Shaping a nanobody against an Aspergillus ABM domain protein

A tyrosine on a helix is the landmark of this site, which also takes in a nearby loop and strand. The target is an ABM domain-containing protein from Aspergillus, and the binder is a nanobody. However believable they seem, all the structures and binding effects here are computed, and none has been measured.

Target sequence: MAEIHLIATLRPAPGKAAEVHPSHFLPRFALRRSLFTDLQLRQILCETAENVEQLEPSCLTFLLTECRRPDDTIEFKVIERWASQEALEQHQHKSWLRTMYTAFDERDLLAGPEEIEMLKVISGFTTR

Starting nanobody: EVQLVESGGGLVQAGGSLRLSCVASGITSSTFGMAWYRQPPGNERDWVATIRPPSKRYADSVKGRFTVSRDNAKNTLYLQMNSLEPEDTATYYCWDIFRQIWGQGTLVTVSS

Here is the predicted structure of the unmutated complex.
Amino acid sequence: MAEIHLIATLRPAPGKAAEVHPSHFLPRFALRRSLFTDLQLRQILCETAENVEQLEPSCLTFLLTECRRPDDTIEFKVIERWASQEALEQHQHKSWLRTMYTAFDERDLLAGPEEIEMLKVISGFTTR
Amino acid sequence: EVQLVESGGGLVQAGGSLRLSCVASGITSSTFGMAWYRQPPGNERDWVATIRPPSKRYADSVKGRFTVSRDNAKNTLYLQMNSLEPEDTATYYCWDIFRQIWGQGTLVTVSS
Repeated sequence: MAEIHLIATLRPAPGKAAEVHPSHFLPRFALRRSLFTDLQLRQILCETAENVEQLEPSCLTFLLTECRRPDDTIEFKVIERWASQEALEQHQHKSWLRTMYTAFDERDLLAGPEEIEMLKVISGFTTR
Repeated sequence: EVQLVESGGGLVQAGGSLRLSCVASGITSSTFGMAWYRQPPGNERDWVATIRPPSKRYADSVKGRFTVSRDNAKNTLYLQMNSLEPEDTATYYCWDIFRQIWGQGTLVTVSS
């Protein structure tokens, strides 16, 4: 069975206006809430990474990473390696993955689509 | 070999509706992540909608007007487009997220 390598990229949504009164110091503009969506998205992705580590032994690598873009926004990249196509397909059926995507939608956490890049390894190694 | 074929495009008046279909052939396992993109004349492909059950997500420009759905038994992805505007004129493509394949596209022209 050939291993599956992929990178998922998740971009936090820009903030919405909003929480006008919880703090009295509301940011009047919706344009700047990416810090909160960054934190919420990070928390949910960390919980998912923990579930994958504990419950999916056929996942060989699952690294939640972040990078700062030139426009000072954050992107999350999840670097994944699966033992087989079957392992990846089983992952897609997990209830906690379904819960994760529901939370992304209900809280409006993503800007644009989640981007998935399926990778063909040409050379290199993962561990020594 | 997996192929995606879109259909249902055509000429429609502003305010009208169309339903696009994307049929997947050669599939040996379930497809769980599918999306619609569109390419307006002379422009790059723009994201329209993603379905990754139970999640459905839409670009802001189409929210409330477009609905993505999937019939798993027929391996068919749908895009219901209502309240069409001239700015929706584009070639519409389906995308299989995990197989990384595009369909060949179907043209939608919305006249004013």

Residues are numbered sequentially along each chain, without an antibody numbering scheme. That tyrosine is the target's Tyr101.

Q: The binder's Arg57, in CDR2, lies against the target's Asp105 and Leu110 and hydrogen-bonds to the backbone of Leu110 and Gly112. What does R57V do?

A: It is predicted to diminish binding, so the starting design stays. Valine touches the target's Pro113 but gives up arginine's contacts, and is probably too small to make up for them.

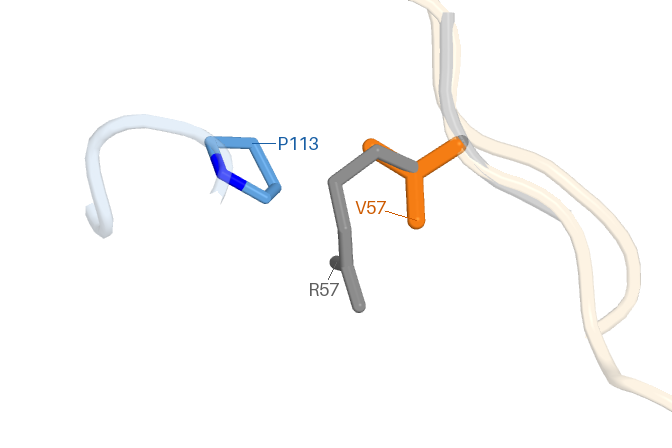
R57V beside target Pro113, with the old binder laid onto the new pose, the old side chain gray, the new one orange and target residues blue. Each close-up shows one of several predicted models, with close polar atoms joined by dashes; only those that persist from model to model count as bonds in the text.

Q: What if the same arginine, with its hydrogen bonds to the target's loop, becomes phenylalanine in R57F?

A: This mutation is predicted to boost binding and is carried forward. The ring rests on the target's Leu110, Gly112 and Pro113, and the binder's Thr50 now meets Pro113 too, although binder Arg52 loses its salt bridge to target Glu114. A flat ring likely suits this loop, where glycine leaves the backbone accessible.

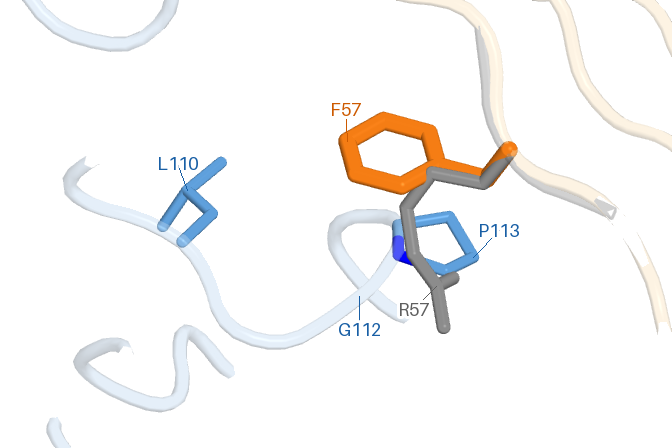
R57F with target Leu110, Gly112 and Pro113, the old binder laid onto the new pose.

Q: In CDR1, the binder's Ser30 only grazes the target's His93. How does S30A fare?

A: Predicted binding is about the same, and serine stays. Alanine brushes His93 just as lightly, which suggests that the hydroxyl contributes little.

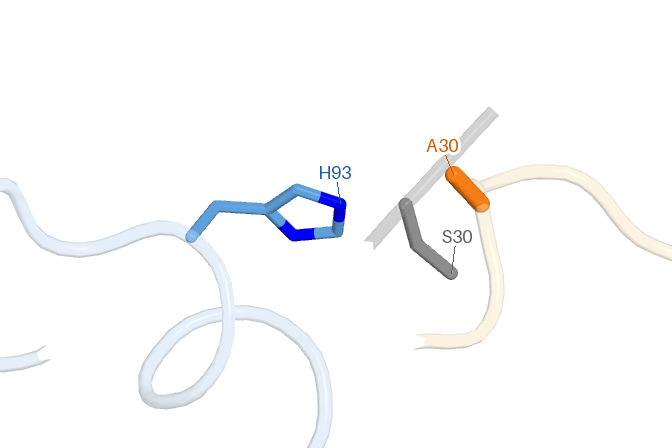
S30A beside target His93.

Q: S30M puts a longer side chain in place of that serine near target His93. What follows?

A: The candidate is predicted to diminish binding and is dropped. Methionine finds no lasting contact with the target. Its bulk may be awkward here, but the contacts do not clearly explain the loss.

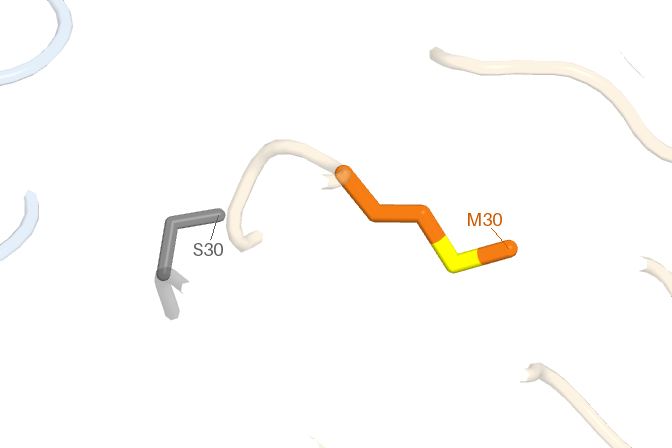
S30M, the old binder laid onto the new pose, with no target residue close enough to draw.

Q: The binder's Arg52 hydrogen-bonds to target Gln92 and leans on Tyr101, while its CDR3 residues Ile97 and Gln100 touch target Ile116 and Met118, respectively. What do R52F, I97V and Q100R do together?

A: They are predicted to diminish binding sharply, and none is kept. No reliable pose emerges, so new contacts cannot be read. Losing arginine's charge and hydrogen bonding is one possible cause, but the three mutations cannot be separated.

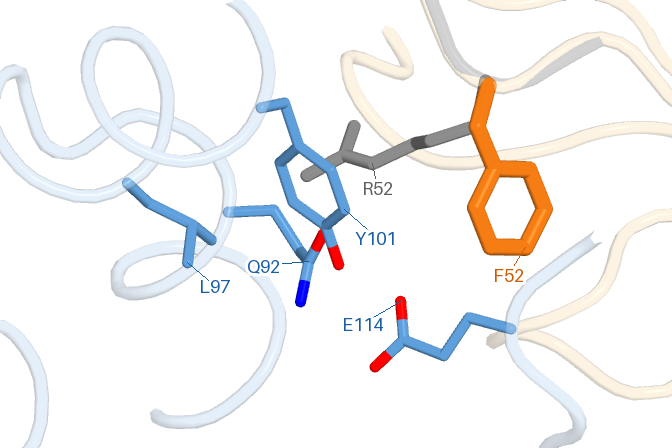
R52F with target Gln92, Leu97, Tyr101 and Glu114, the variant laid onto the earlier design's pose.

Q: The binder's Phe57 covers the target's Leu110, Gly112 and Pro113. What happens with F57M?

A: Methionine is predicted to diminish binding greatly, so phenylalanine remains. The new side chain reaches Leu110 and Gly112, but both it and binder Thr50 lose Pro113. A flexible chain seems a poor substitute for a broad, rigid ring.

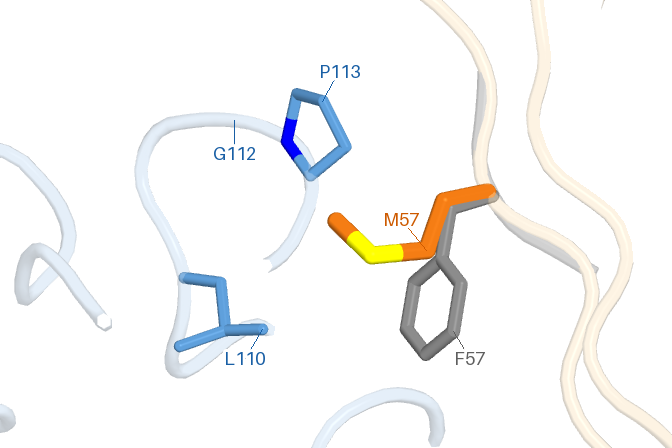
F57M with target Leu110, Gly112 and Pro113, the old binder laid onto the new pose.

Q: In CDR3, the binder's Phe98 sits against the target's Leu88, Gln92 and Ile116. What is the effect of F98A?

A: It is predicted to diminish binding by a wide margin and is discarded. Alanine only skims target Met118, and the salt bridge from binder Arg99 to target Glu89 disappears. Removing the ring probably leaves a gap between the target's helix and strand.

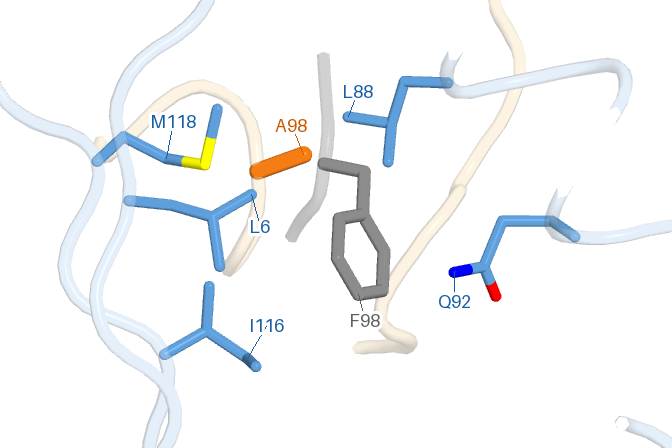
F98A with target Leu6, Leu88, Gln92, Ile116 and Met118.

Q: The binder's Gly33, in CDR1, has no consistent contact with the target. How does G33F turn out?

A: Predicted to boost binding, this candidate becomes the best design so far. The ring lies against the target's Glu114 and Ile116, and binder Phe98 now reaches target Leu6. Filling unused space likely outweighs a lost hydrogen bond between binder Ser55 and target Asp105.

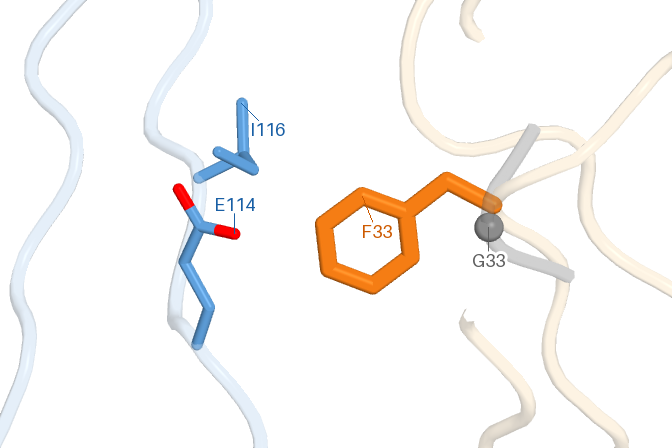
G33F with target Glu114 and Ile116.

Q: Also in CDR1, the binder's Ser29 makes only glancing contact with target Glu89 and His93. What comes of S29Y?

A: It is predicted to leave binding essentially unchanged and is not adopted. Tyrosine presses against the target's Glu89, Gln90 and His93 and hydrogen-bonds to Gln90. These additions bring no evident gain, perhaps because such polar groups are equally well served by water.

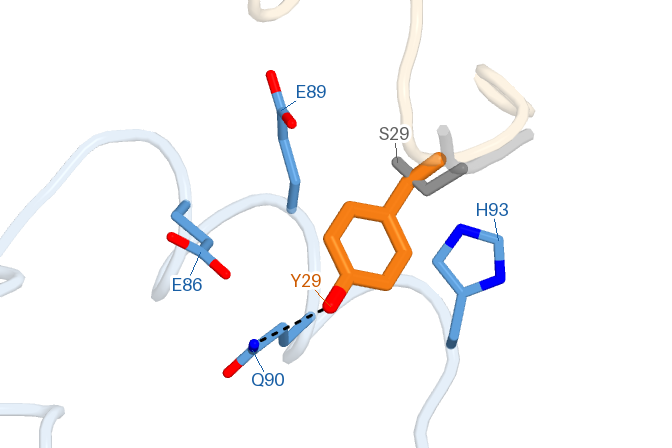
S29Y with target Glu86, Glu89, Gln90 and His93.

Q: The binder's Phe32, in CDR1, rests on the target's helix at Gln92 and His93. What about F32P?

A: Modelled binding holds level, and phenylalanine stays. Proline keeps Gln92 and lets go of His93, while binder Ser55 regains its hydrogen bond to target Asp105. The ring's contact with His93 appears dispensable.

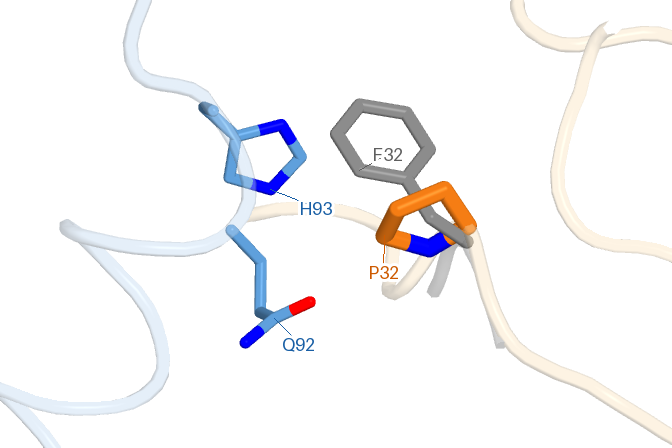
F32P with target Gln92 and His93.

Q: F57L swaps the binder's ring over target Leu110, Gly112 and Pro113 for a branched side chain. How does it compare?

A: Leucine is predicted to diminish binding severely and is rejected. The candidate has no trustworthy pose from which to read contacts. Taken with valine and methionine, it suggests that hydrophobicity alone is not enough here.

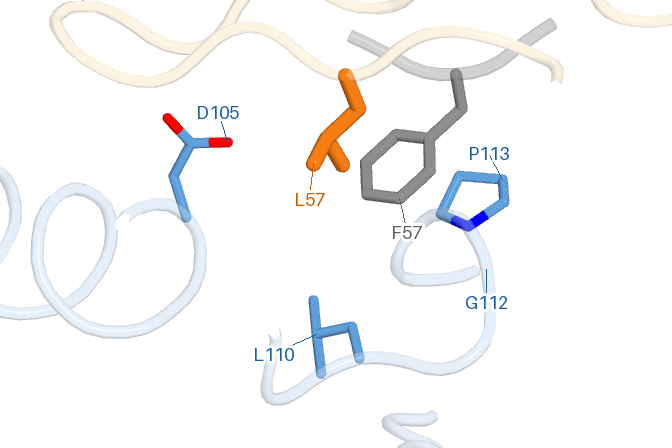
F57L with target Asp105, Leu110, Gly112 and Pro113.

Q: R52K exchanges one positive side chain for another where the binder's CDR2 meets target Gln92 and Tyr101. What results?

A: The exchange is predicted to diminish binding steeply, so arginine stays. Lysine still touches Tyr101, and forms a salt bridge with target Glu114 and a hydrogen bond to its backbone. However, the bond to Gln92 goes, as does binder Phe33's contact with Glu114. Arginine's reach and flat tip probably matter beyond its charge.

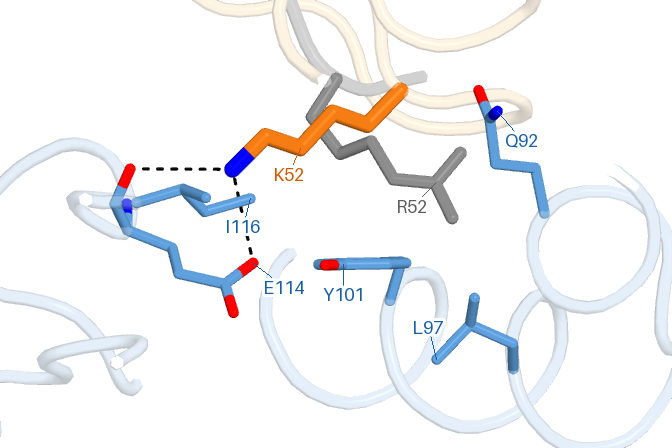
R52K with target Gln92, Leu97, Tyr101, Glu114 and Ile116.

Q: The binder's Ser30 brushes target His93, its Thr31 has no regular target partner, and its Phe98 contacts target Leu6, Leu88, Gln92 and Ile116. How do S30G, T31I and F98L fare together?

A: The trio is predicted to boost binding, and all are carried forward. Leu98 keeps Gln92 and Ile116, and its backbone hydrogen-bonds to target Gln85. Gly30 and Ile31 make no persistent contact, but hydrogen bonds form from binder Ser29's backbone to His93 and from binder Ser55 to target Asp105. The loops may settle more comfortably, though no single mutation can take the credit.

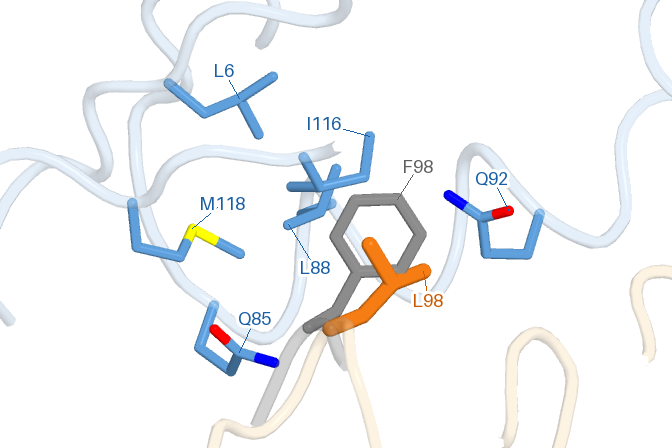
F98L with target Leu6, Gln85, Leu88, Gln92, Ile116 and Met118.

Q: F32Y adds a hydroxyl to the binder's ring beside target Gln92 and His93. What does that do?

A: The prediction is for much the same binding, and the mutation is left out. Tyrosine retains both neighbors and hydrogen-bonds to His93, which may merely repay the cost of taking the hydroxyl out of water.

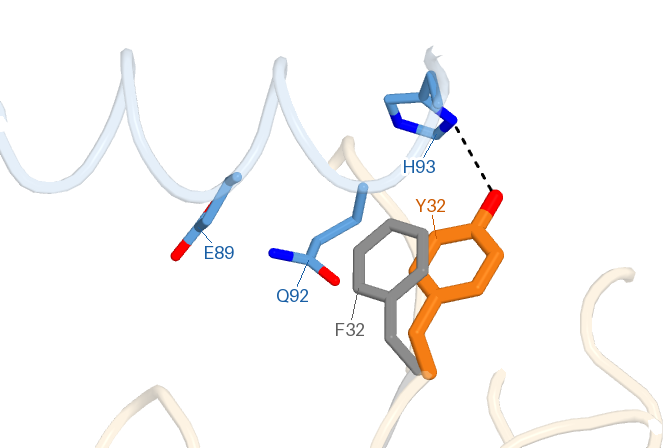
F32Y with target Glu89, Gln92 and His93.

Q: And if F32V replaces that ring on target Gln92 and His93 with a small branched group?

A: Binding is expected to stay about level, and Phe32 remains. Valine touches only Gln92. Every residue tried here keeps that contact, so an aromatic ring seems unnecessary.

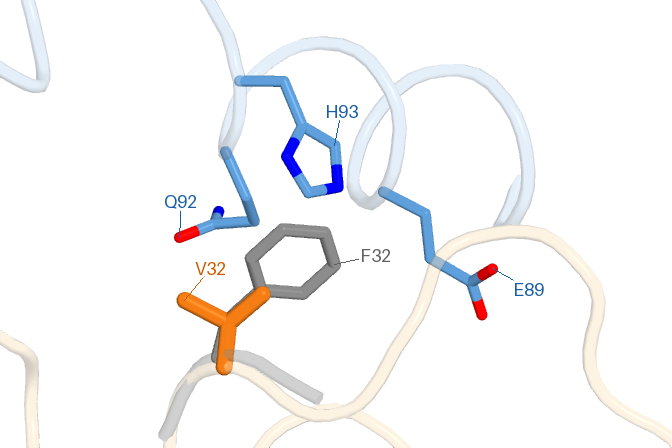
F32V with target Glu89, Gln92 and His93.

Q: The binder's Thr50, in CDR2, sits against target Pro113. What happens when T50S removes its methyl group?

A: Serine is predicted to diminish binding, so threonine is retained. The smaller residue hardly reaches Pro113, suggesting that the methyl supplies useful packing against the proline ring.

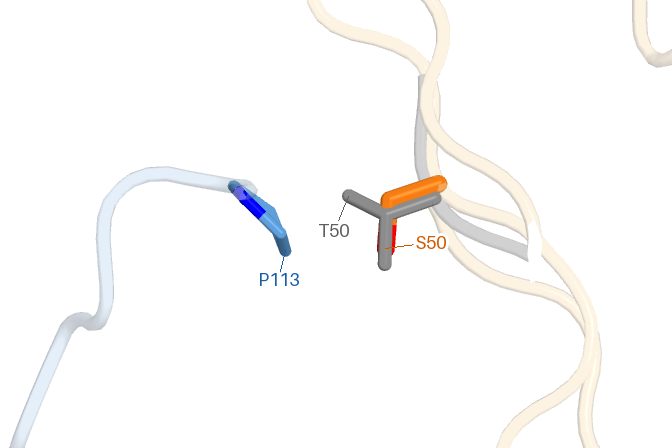
T50S beside target Pro113.

Q: The binder's Phe57 still spans target Leu110, Gly112 and Pro113. How does F57M fare now that CDR1 and CDR3 have changed?

A: Once again it is predicted to diminish binding greatly and is set aside. This time methionine holds Gly112 and Pro113 but misses Leu110, and binder Ser55 loses its bond to target Asp105. In neither setting does methionine appear able to cover the whole patch.

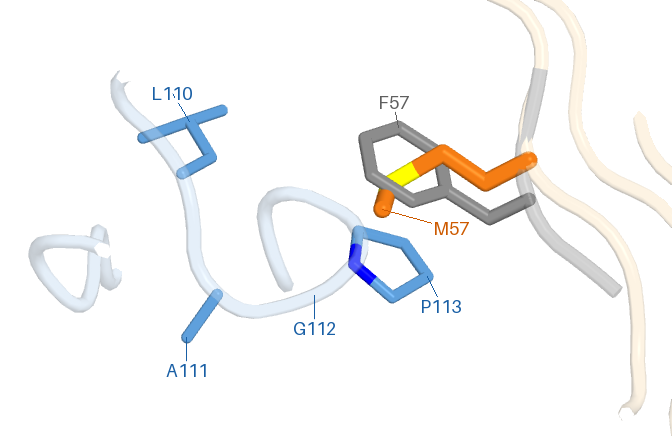
F57M with target Leu110, Ala111, Gly112 and Pro113.

The best design overall carries S30G, T31I, G33F, R57F and F98L, a combination predicted to boost binding greatly over the start.

Final nanobody: EVQLVESGGGLVQAGGSLRLSCVASGITSGIFFMAWYRQPPGNERDWVATIRPPSKFYADSVKGRFTVSRDNAKNTLYLQMNSLEPEDTATYYCWDILRQIWGQGTLVTVSS

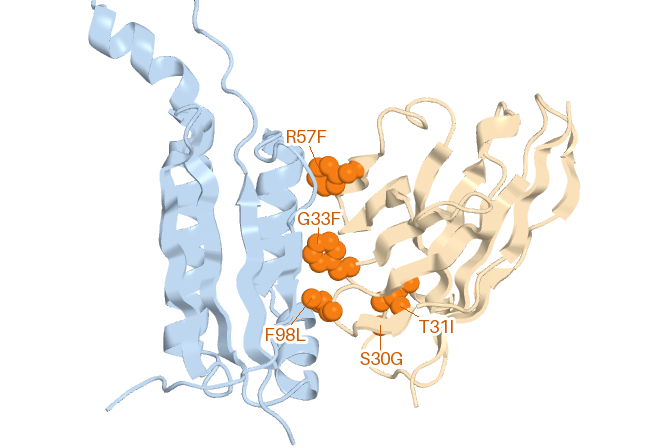
The final complex, with the target pale blue, the binder pale orange and side chains that differ from the start as orange spheres.

Against this target, the predictions favor a binder with an aromatic ring at position 57 across the target's Leu110, Gly112 and Pro113, supported by threonine at 50. They favor arginine at binder position 52 to engage target Gln92 and Tyr101, and phenylalanine at 33 over target Glu114 and Ile116. Binder position 98 appears to need a sizable hydrophobic side chain, such as leucine or phenylalanine, against target Gln92 and Ile116.

The predictions argue against valine, leucine or methionine at binder position 57, lysine at 52, alanine at 98, serine at 50 and methionine at 30. Position 32 tolerates varied side chains, and extra hydrogen bonds from tyrosine at 29 or 32 to the target's helix bring no clear predicted benefit.